# Mutating a minibinder against a DUF1330 domain-containing protein

The target was a DUF1330 domain-containing protein from an Acidimicrobiaceae bacterium.

Target sequence: MFLIIDPRIVDRDAYVATVHQWRPAAHTAEQYGGRLLVCGDRVAVIDGAWKPTNLLIVEFPDADAMNSWVGSSDYAEMVELVSQSAVMSIVAVTSHSGE

Starting binder: SSEFERLRDELFETAIEIARASDDLEALVQLVHRMNRILVEFWKQGYPGGLGYLRYASARLLSAIRRTGDPELVARARALLRESAEEARAALAQ

The predicted pose of the binder on its target:
Amino acid sequence: MFLIIDPRIVDRDAYVATVHQWRPAAHTAEQYGGRLLVCGDRVAVIDGAWKPTNLLIVEFPDADAMNSWVGSSDYAEMVELVSQSAVMSIVAVTSHSGE
Amino acid sequence: SSEFERLRDELFETAIEIARASDDLEALVQLVHRMNRILVEFWKQGYPGGLGYLRYASARLLSAIRRTGDPELVARARALLRESAEEARAALAQ
Repeated sequence: MFLIIDPRIVDRDAYVATVHQWRPAAHTAEQYGGRLLVCGDRVAVIDGAWKPTNLLIVEFPDADAMNSWVGSSDYAEMVELVSQSAVMSIVAVTSHSGE
Repeated sequence: SSEFERLRDELFETAIEIARASDDLEALVQLVHRMNRILVEFWKQGYPGGLGYLRYASARLLSAIRRTGDPELVARARALLRESAEEARAALAQ
């Protein structure tokens, strides 16, 4: 199961001032069984109208693990931090292993 | 589809205006009120999402409140936000 966050930046100055805290904040997912796969701006758009500049991708073993982090104060703090500069779009993706 | 795109574009443009605004709490509250009105229409049309705009607007305003040392201005800004939220809630109930 994957949690995917597209933080669409609306305030470049706030982003520059705070982005160094994003990876540590996202790493709190590891305490909940998550694995941080992607956190950064090394995003290349191959095609399409979706043009993200940053992505956060966290893998979880199941929905319970993901929901434990999403419901935590650690996650709330990360959302508050990222929301200082960005409008977040958030999706959860069920892997085929959960079929 | 064109209505979804129009409302989504208005939400984003409003977020840009909020980002560019000074820490004038009353001006920021007016922009947040405009964001809320667009979100009400967005949700009345049945479109999913939109919470990211509310989160950004709230975080931006909270940041401005934290930088403002005048409790009178903070109290006024909070009162205006409560009024805006109540108006949005009433509009969605209709």

All structures here were computed rather than measured, so read every effect on binding as a prediction.

## Mutant 1: Phe12Trp

Phe12, in the binder's helix 1, lay against target Arg8 and Val10. With tryptophan there, predicted affinity rose, and this became the running best. Trp12 kept both contacts and also reached target Val87, probably because the larger ring covered more of the nonpolar surface.

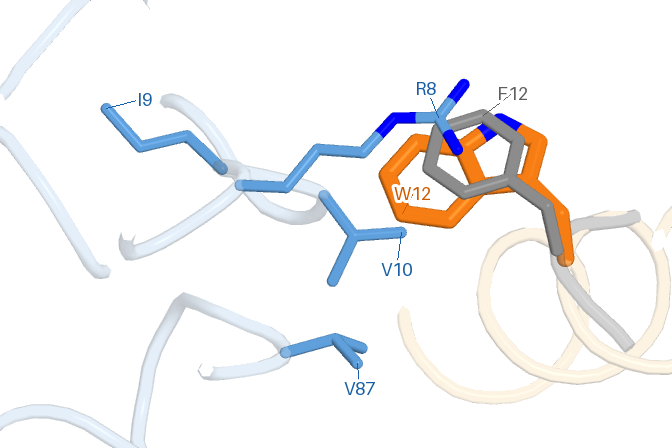
Phe12Trp, with the old side chain in gray, the new one in orange, and target Arg8, Ile9, Val10 and Val87 in blue. Each close-up shows one of several predicted models, with close polar atoms joined by dashes; the text follows the consensus of the predictions, so the two can differ.

## Mutant 2: Ile16Trp

One turn along helix 1, Ile16 only grazed target Val10. The tryptophan mutant ranked far worse and was dropped. Trp16 made no better contact and the binder shifted on the target, suggesting that the ring did not fit the original arrangement.

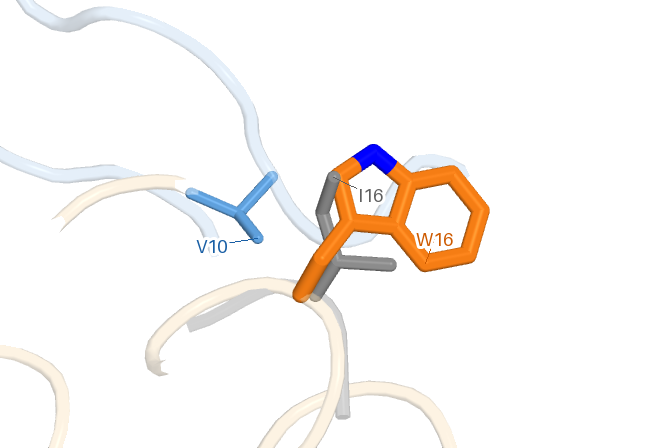
Ile16Trp beside target Val10.

## Mutant 3: Tyr56Phe and Leu62Arg

In binder helix 3, Tyr56 nestled among target Val10, Gln84, Ser85, Ala86 and Val87, while Leu62 had no lasting contact. The modelled interaction got stronger, and both mutations joined the running best.

Phe56 kept the same neighbours without the hydroxyl. Arg62 formed a salt bridge with target Glu80, replacing one from binder Arg66. Target Gln84 gained a backbone hydrogen bond with binder Ala59, while binder Arg60 settled against Gln84 and hydrogen-bonded to its backbone. Helix 3 may have seated more snugly, though neither mutation was tested alone.

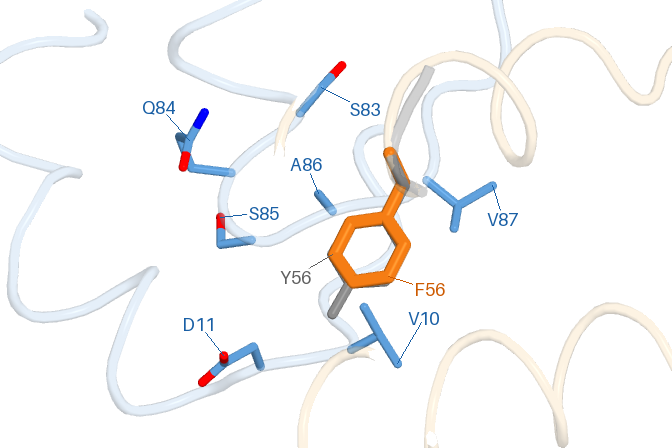
Tyr56Phe among target Val10, Asp11 and Ser83 through Val87.

## Mutant 4: Phe42Tyr and Pro48Ile

Neither Phe42 in binder helix 2 nor Pro48 in the following loop consistently touched the target. Predicted affinity stayed about level, and the pair was not kept. The replacements also remained out of contact, which likely explains the indifference.

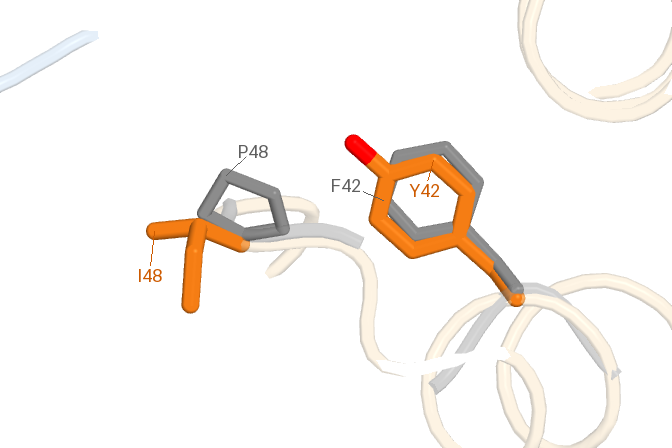
Phe42Tyr and Pro48Ile, with no target residue near enough to draw.

## Mutant 5: Arg55Lys and Ser63Thr

On helix 3, Arg55 rested against target Val79, and Ser63 hydrogen-bonded to target Gln84. This mutant ranked about the same, so the running best stood. Both contacts survived, presumably because lysine retains a long aliphatic stem and threonine a hydroxyl.

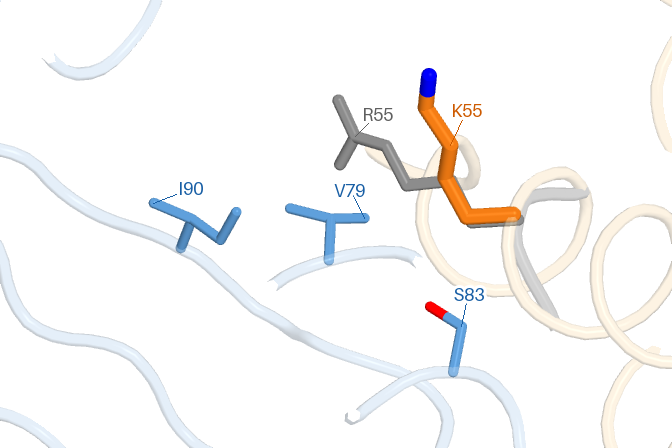
Arg55Lys near target Val79, Ser83 and Ile90.

## Mutant 6: Tyr53Gln and Arg62Thr

Tyr53 in helix 3 leaned on target Val87, and Arg62 paired with target Glu80. Predicted affinity fell sharply, and the mutant was discarded. No reliable bound arrangement emerged. Removing an aromatic contact and a salt bridge together was a plausible cause, but their shares could not be separated.

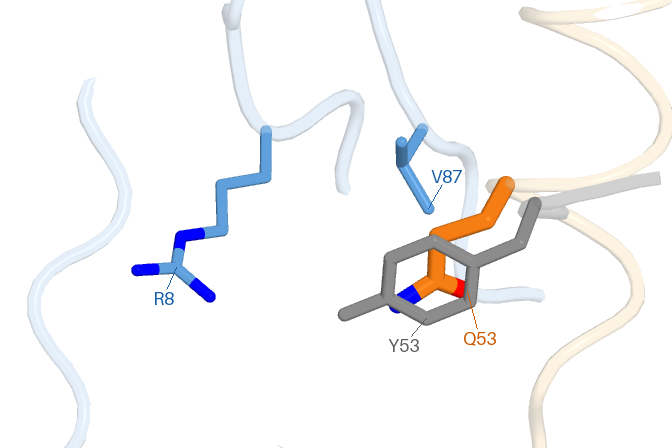
Tyr53Gln laid onto the earlier design's pose, near target Arg8 and Val87.

## Mutant 7: Ala59His

Binder Ala59 sat against target Ser83 and made a backbone hydrogen bond to Gln84. Histidine was expected to hurt and was not adopted. It touched target Glu80, Ser83 and Gln84 and hydrogen-bonded to Glu80, but the hydrogen bonds from binder positions 59 and 63 to Gln84 disappeared. Its bulk probably disturbed a close approach worth more than the added contacts.

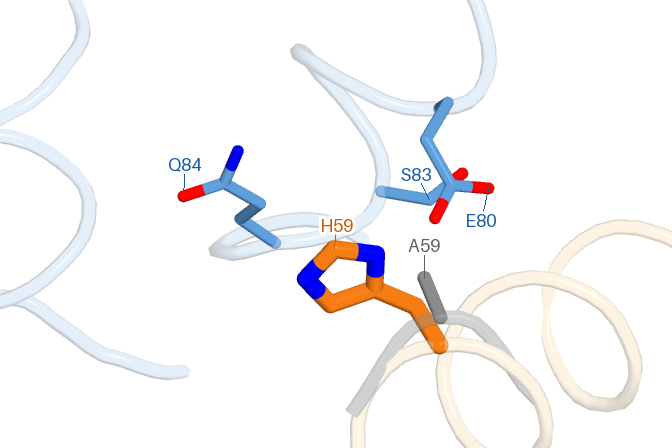
Ala59His facing target Glu80, Ser83 and Gln84.

## Mutant 8: Ala59Tyr and Arg60Tyr

Ala59 contacted target Ser83 and Gln84, while Arg60 formed a salt bridge with target Asp11 and also held Gln84. The double tyrosine ranked far below the running best.

Tyr59 lay against target Glu80, Ser83 and Gln84 without the backbone hydrogen bond. Tyr60 kept the Gln84 contacts but traded the salt bridge for a hydrogen bond. Binder Trp12 lost target Val87, and binder Phe56 and Ser63 lost their grip on Gln84, as though the rings had wedged the interface apart.

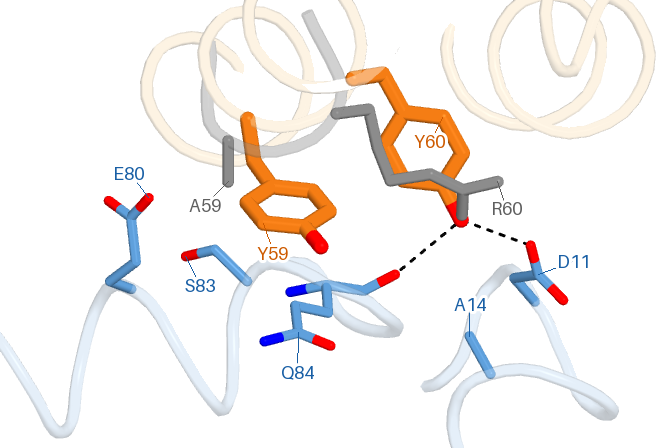
Ala59Tyr and Arg60Tyr with target Asp11, Ala14, Glu80, Ser83 and Gln84.

## Mutant 9: Ala75Glu

Ala75, in binder helix 4, had no regular partner on the target. The modelled interaction was essentially unchanged, and alanine stayed. Glu75 found no partner either, so its charge apparently mattered little.

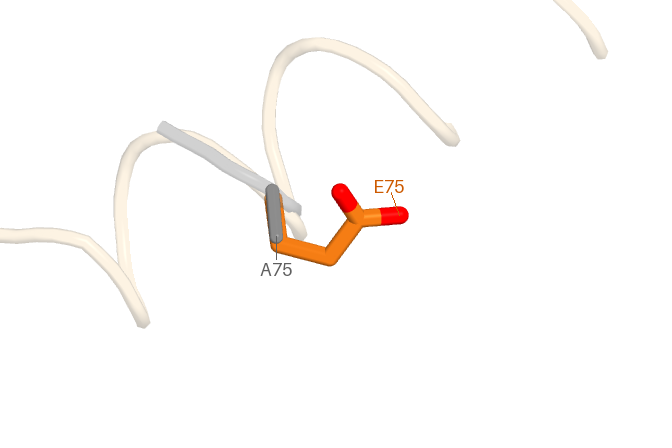
Ala75Glu, with no target residue within drawing range.

## Mutant 10: Asp23Asn, Thr68Ser and Arg78Glu

Asp23 and Thr68 lay in binder loops and Arg78 in helix 4, all without persistent target contacts. Together the mutations were expected to enhance affinity, and all three entered the running best. The new residues made no steady contacts either, so the contacts did not explain the gain.

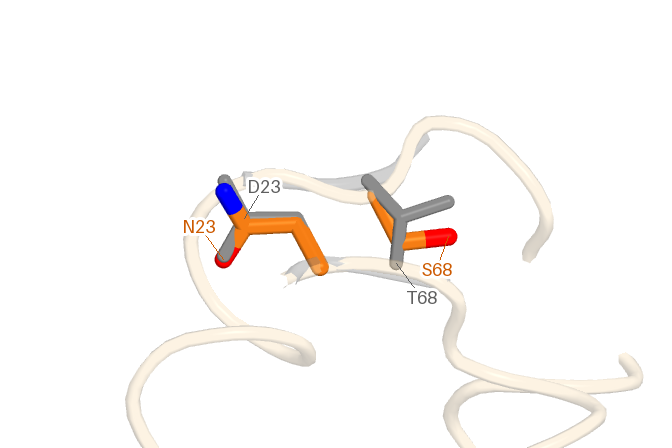
Asp23Asn and Thr68Ser, with no target residue close enough to show.

## Mutant 11: Gly52Val, Ala59His and Arg60Gln

Along helix 3, Gly52 brushed target Val87 and Met88, Ala59 met Ser83 and Gln84, and Arg60 linked Asp11 and Gln84. The combination ranked far worse and was rejected. It could not be placed confidently on the target. His59 had already been unfavorable alone, and extra bulk at 52 or the lost charge at 60 may have compounded that.

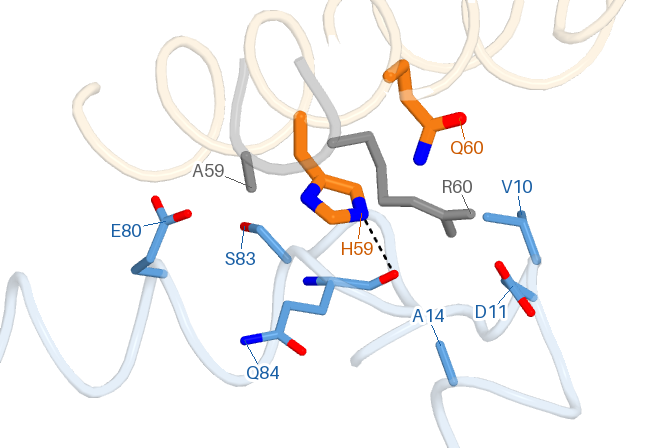
Ala59His and Arg60Gln near target Val10, Asp11, Glu80, Ser83 and Gln84.

## Mutant 12: Arg60Ala and Ser63Asn

Binder Arg60 and Ser63 both hydrogen-bonded to target Gln84, and Arg60 also paired with Asp11. The modelled interaction got weaker, leaving the running best in place. Ala60 no longer reached the target, Asn63 merely skimmed Gln84, and binder Ala59 lost its backbone hydrogen bond. The unravelling of this polar network was the likely cost.

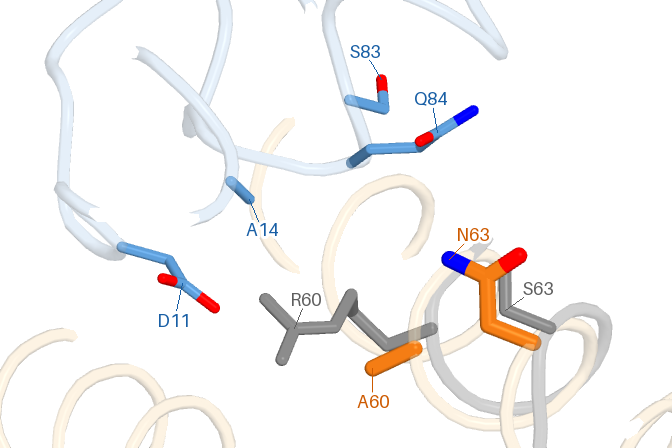
Arg60Ala and Ser63Asn opposite target Asp11, Ala14, Ser83 and Gln84.

## Mutant 13: Ala15Gly, Phe56Ile and Arg60Phe

Ala15 in helix 1 lightly touched target Val10 and Val87, Phe56 covered Val10 and Gln84 through Val87, and Arg60 held Asp11 and Gln84. Predicted affinity dropped steeply, and none of the mutations was kept. The binder found no dependable position. Losing the central ring and the salt bridge could each have contributed, as could glycine's tendency to loosen helices.

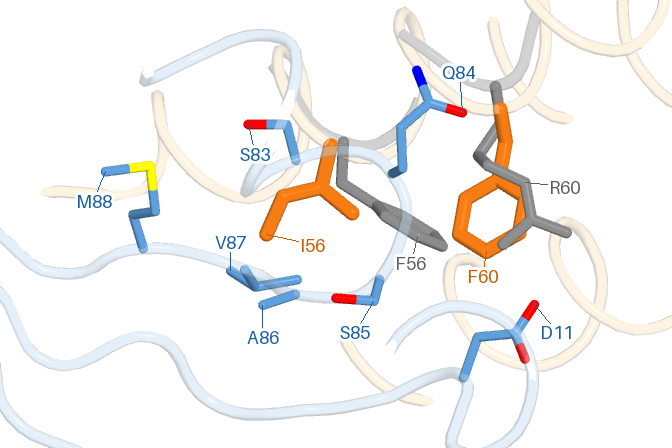
Phe56Ile and Arg60Phe overlaid on the earlier pose, with target Asp11 and Ser83 through Met88.

## Mutant 14: Trp12Met, Arg55Asp and Ala59Glu

Binder Trp12 spanned target Arg8, Val10 and Val87, while Arg55 and Ala59 faced the target helix at Val79, Ser83 and Gln84. This set was expected to reduce affinity greatly and was set aside. Its binding geometry was uncertain. Two new acidic groups near target Glu80 may have been repelled, and methionine lacks tryptophan's broad face.

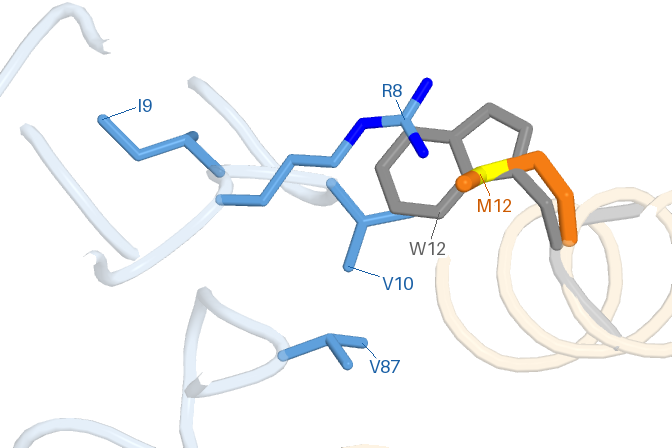
Trp12Met placed on the earlier pose, beside target Arg8, Ile9, Val10 and Val87.

## Mutant 15: Ala15Phe and Arg55Lys

Binder Ala15 just reached target Val10 and Val87, and Arg55 lay on Val79. Against the running best, the mutant ranked far worse. No convincing complex formed in the model. Since Arg55Lys had been tolerated in mutant 5, suspicion fell on Phe15, which probably lacked room.

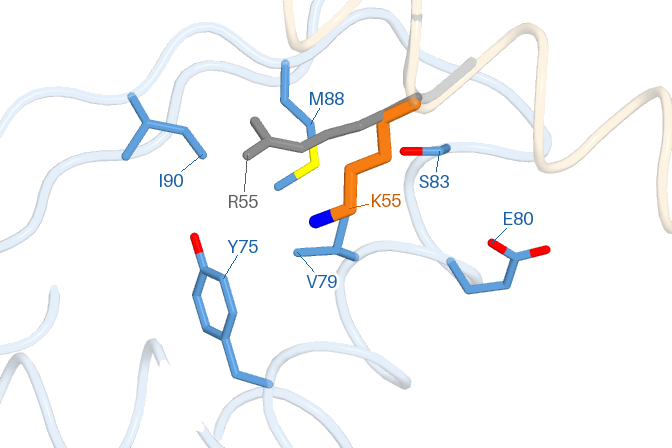
Arg55Lys superimposed on the earlier pose, near target Tyr75, Val79, Glu80, Ser83, Met88 and Ile90.

## Mutant 16: Phe56Gln, Ser63Glu and Glu83Arg

Phe56 occupied the patch around target Val10 and Val87, Ser63 bonded to target Gln84, and the binder's own Glu83, in helix 4, had no stable contact. A large fall in predicted affinity ruled this mutant out. The new contacts could not be assigned with confidence. A polar amide probably suited the valines poorly, and glutamate may have been too long to replace serine.

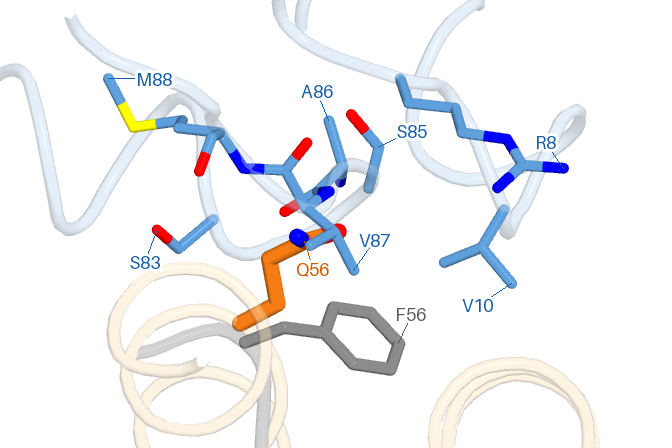
Phe56Gln mapped onto the earlier pose, among target Arg8, Val10, Ser83 and Ser85 through Met88.

## Mutant 17: Phe56Trp and Ala59Ile

Binder Phe56 and Ala59 together covered target Val10 and Ser83 through Val87. Enlarging both made the modelled interaction much weaker, so neither change was retained. Trp56 gained target Asp11 but lost Ala86, and Ile59 touched Glu80, Ser83 and Gln84 without the backbone hydrogen bond. In helix 1, Trp12 lost target Val87, and Ala19 lost Val10 and Asp11, suggesting that the added bulk lifted that helix away.

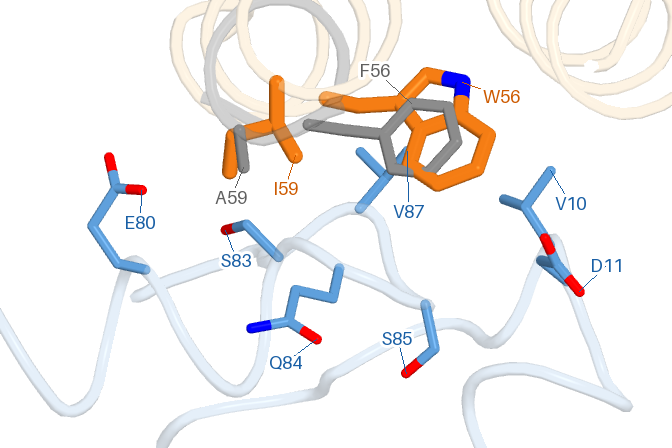
Phe56Trp and Ala59Ile against target Val10, Asp11, Glu80, Ser83, Gln84, Ser85 and Val87.

## Mutant 18: Tyr53Trp, Ala59Tyr and Arg60Gly

Binder Tyr53 touched target Val87, Ala59 met Ser83 and Gln84, and Arg60 engaged Asp11 and Gln84. These mutations were expected to hurt badly and were not carried forward. Trp53 still reached Val87, but Tyr59 lay on Ser83 and Gln84 without the backbone bond, Gly60 made no lasting contact, and binder Phe56 lost Gln84. Disruption around Gln84 and the missing salt bridge seemed the likeliest causes.

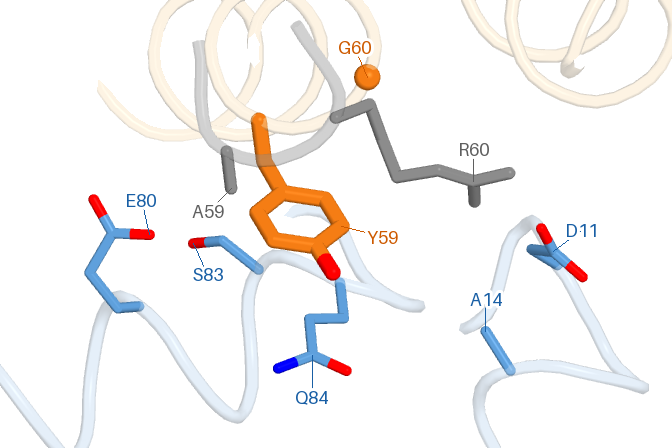
Ala59Tyr and Arg60Gly with target Asp11, Ala14, Glu80, Ser83 and Gln84.

## Mutant 19: Ile16Lys and Phe56Trp

Binder Ile16 made glancing contact with target Val10, while Phe56 sat on Val10 and Gln84 through Val87. Predicted affinity fell, and the running best held. Lys16 remained marginal, and Trp56 again exchanged target Ala86 for Asp11. Binder Trp12 lost Val87 and binder Ala19 lost Val10, echoing mutant 17 and suggesting that tryptophan was too large at 56.

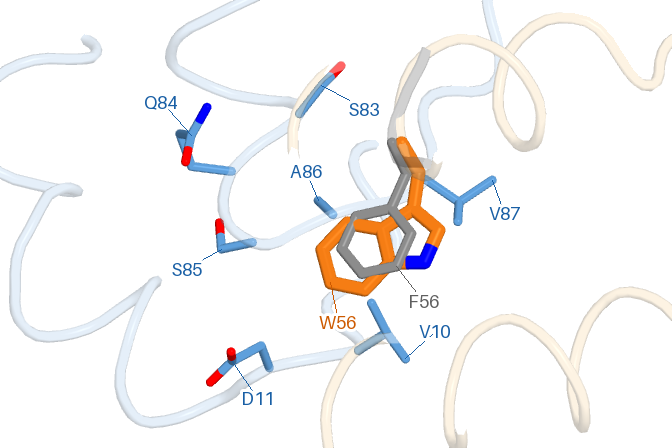
Phe56Trp among target Val10, Asp11 and Ser83 through Val87.

## What this target wants from a binder

The overall best was mutant 10, which ranked far better than the start. It carried Phe12Trp, Asp23Asn, Tyr56Phe, Leu62Arg, Thr68Ser and Arg78Glu.

Final binder: SSEFERLRDELWETAIEIARASNDLEALVQLVHRMNRILVEFWKQGYPGGLGYLRFASARLRSAIRRSGDPELVARAEALLRESAEEARAALAQ

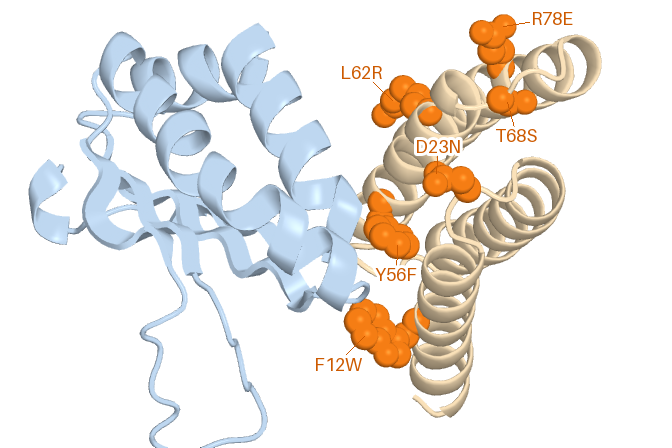
The final complex, with the target in pale blue, the binder in pale orange and side chains that differ from the start as orange spheres.

The predictions favor aromatic cover over target Val10 and Val87: tryptophan at binder position 12 and phenylalanine at 56, flanked by Ala19 and Tyr53. Along the target helix, they favor a small alanine at 59, a short hydroxyl side chain at 63 for Gln84, and arginine or lysine at 55 against Val79. Arginines at 60 and 62 complement target Asp11 and Glu80, although neither position was mutated alone.

They argue against bulky residues at 59, large rings at 15 or 16, tryptophan or nonaromatic residues at 56, and dismantling the hydrogen bonds to target Gln84. Much of that evidence came from combined mutations, but one pattern recurred: when a larger side chain gained contacts at its neighbours' expense, predicted affinity fell.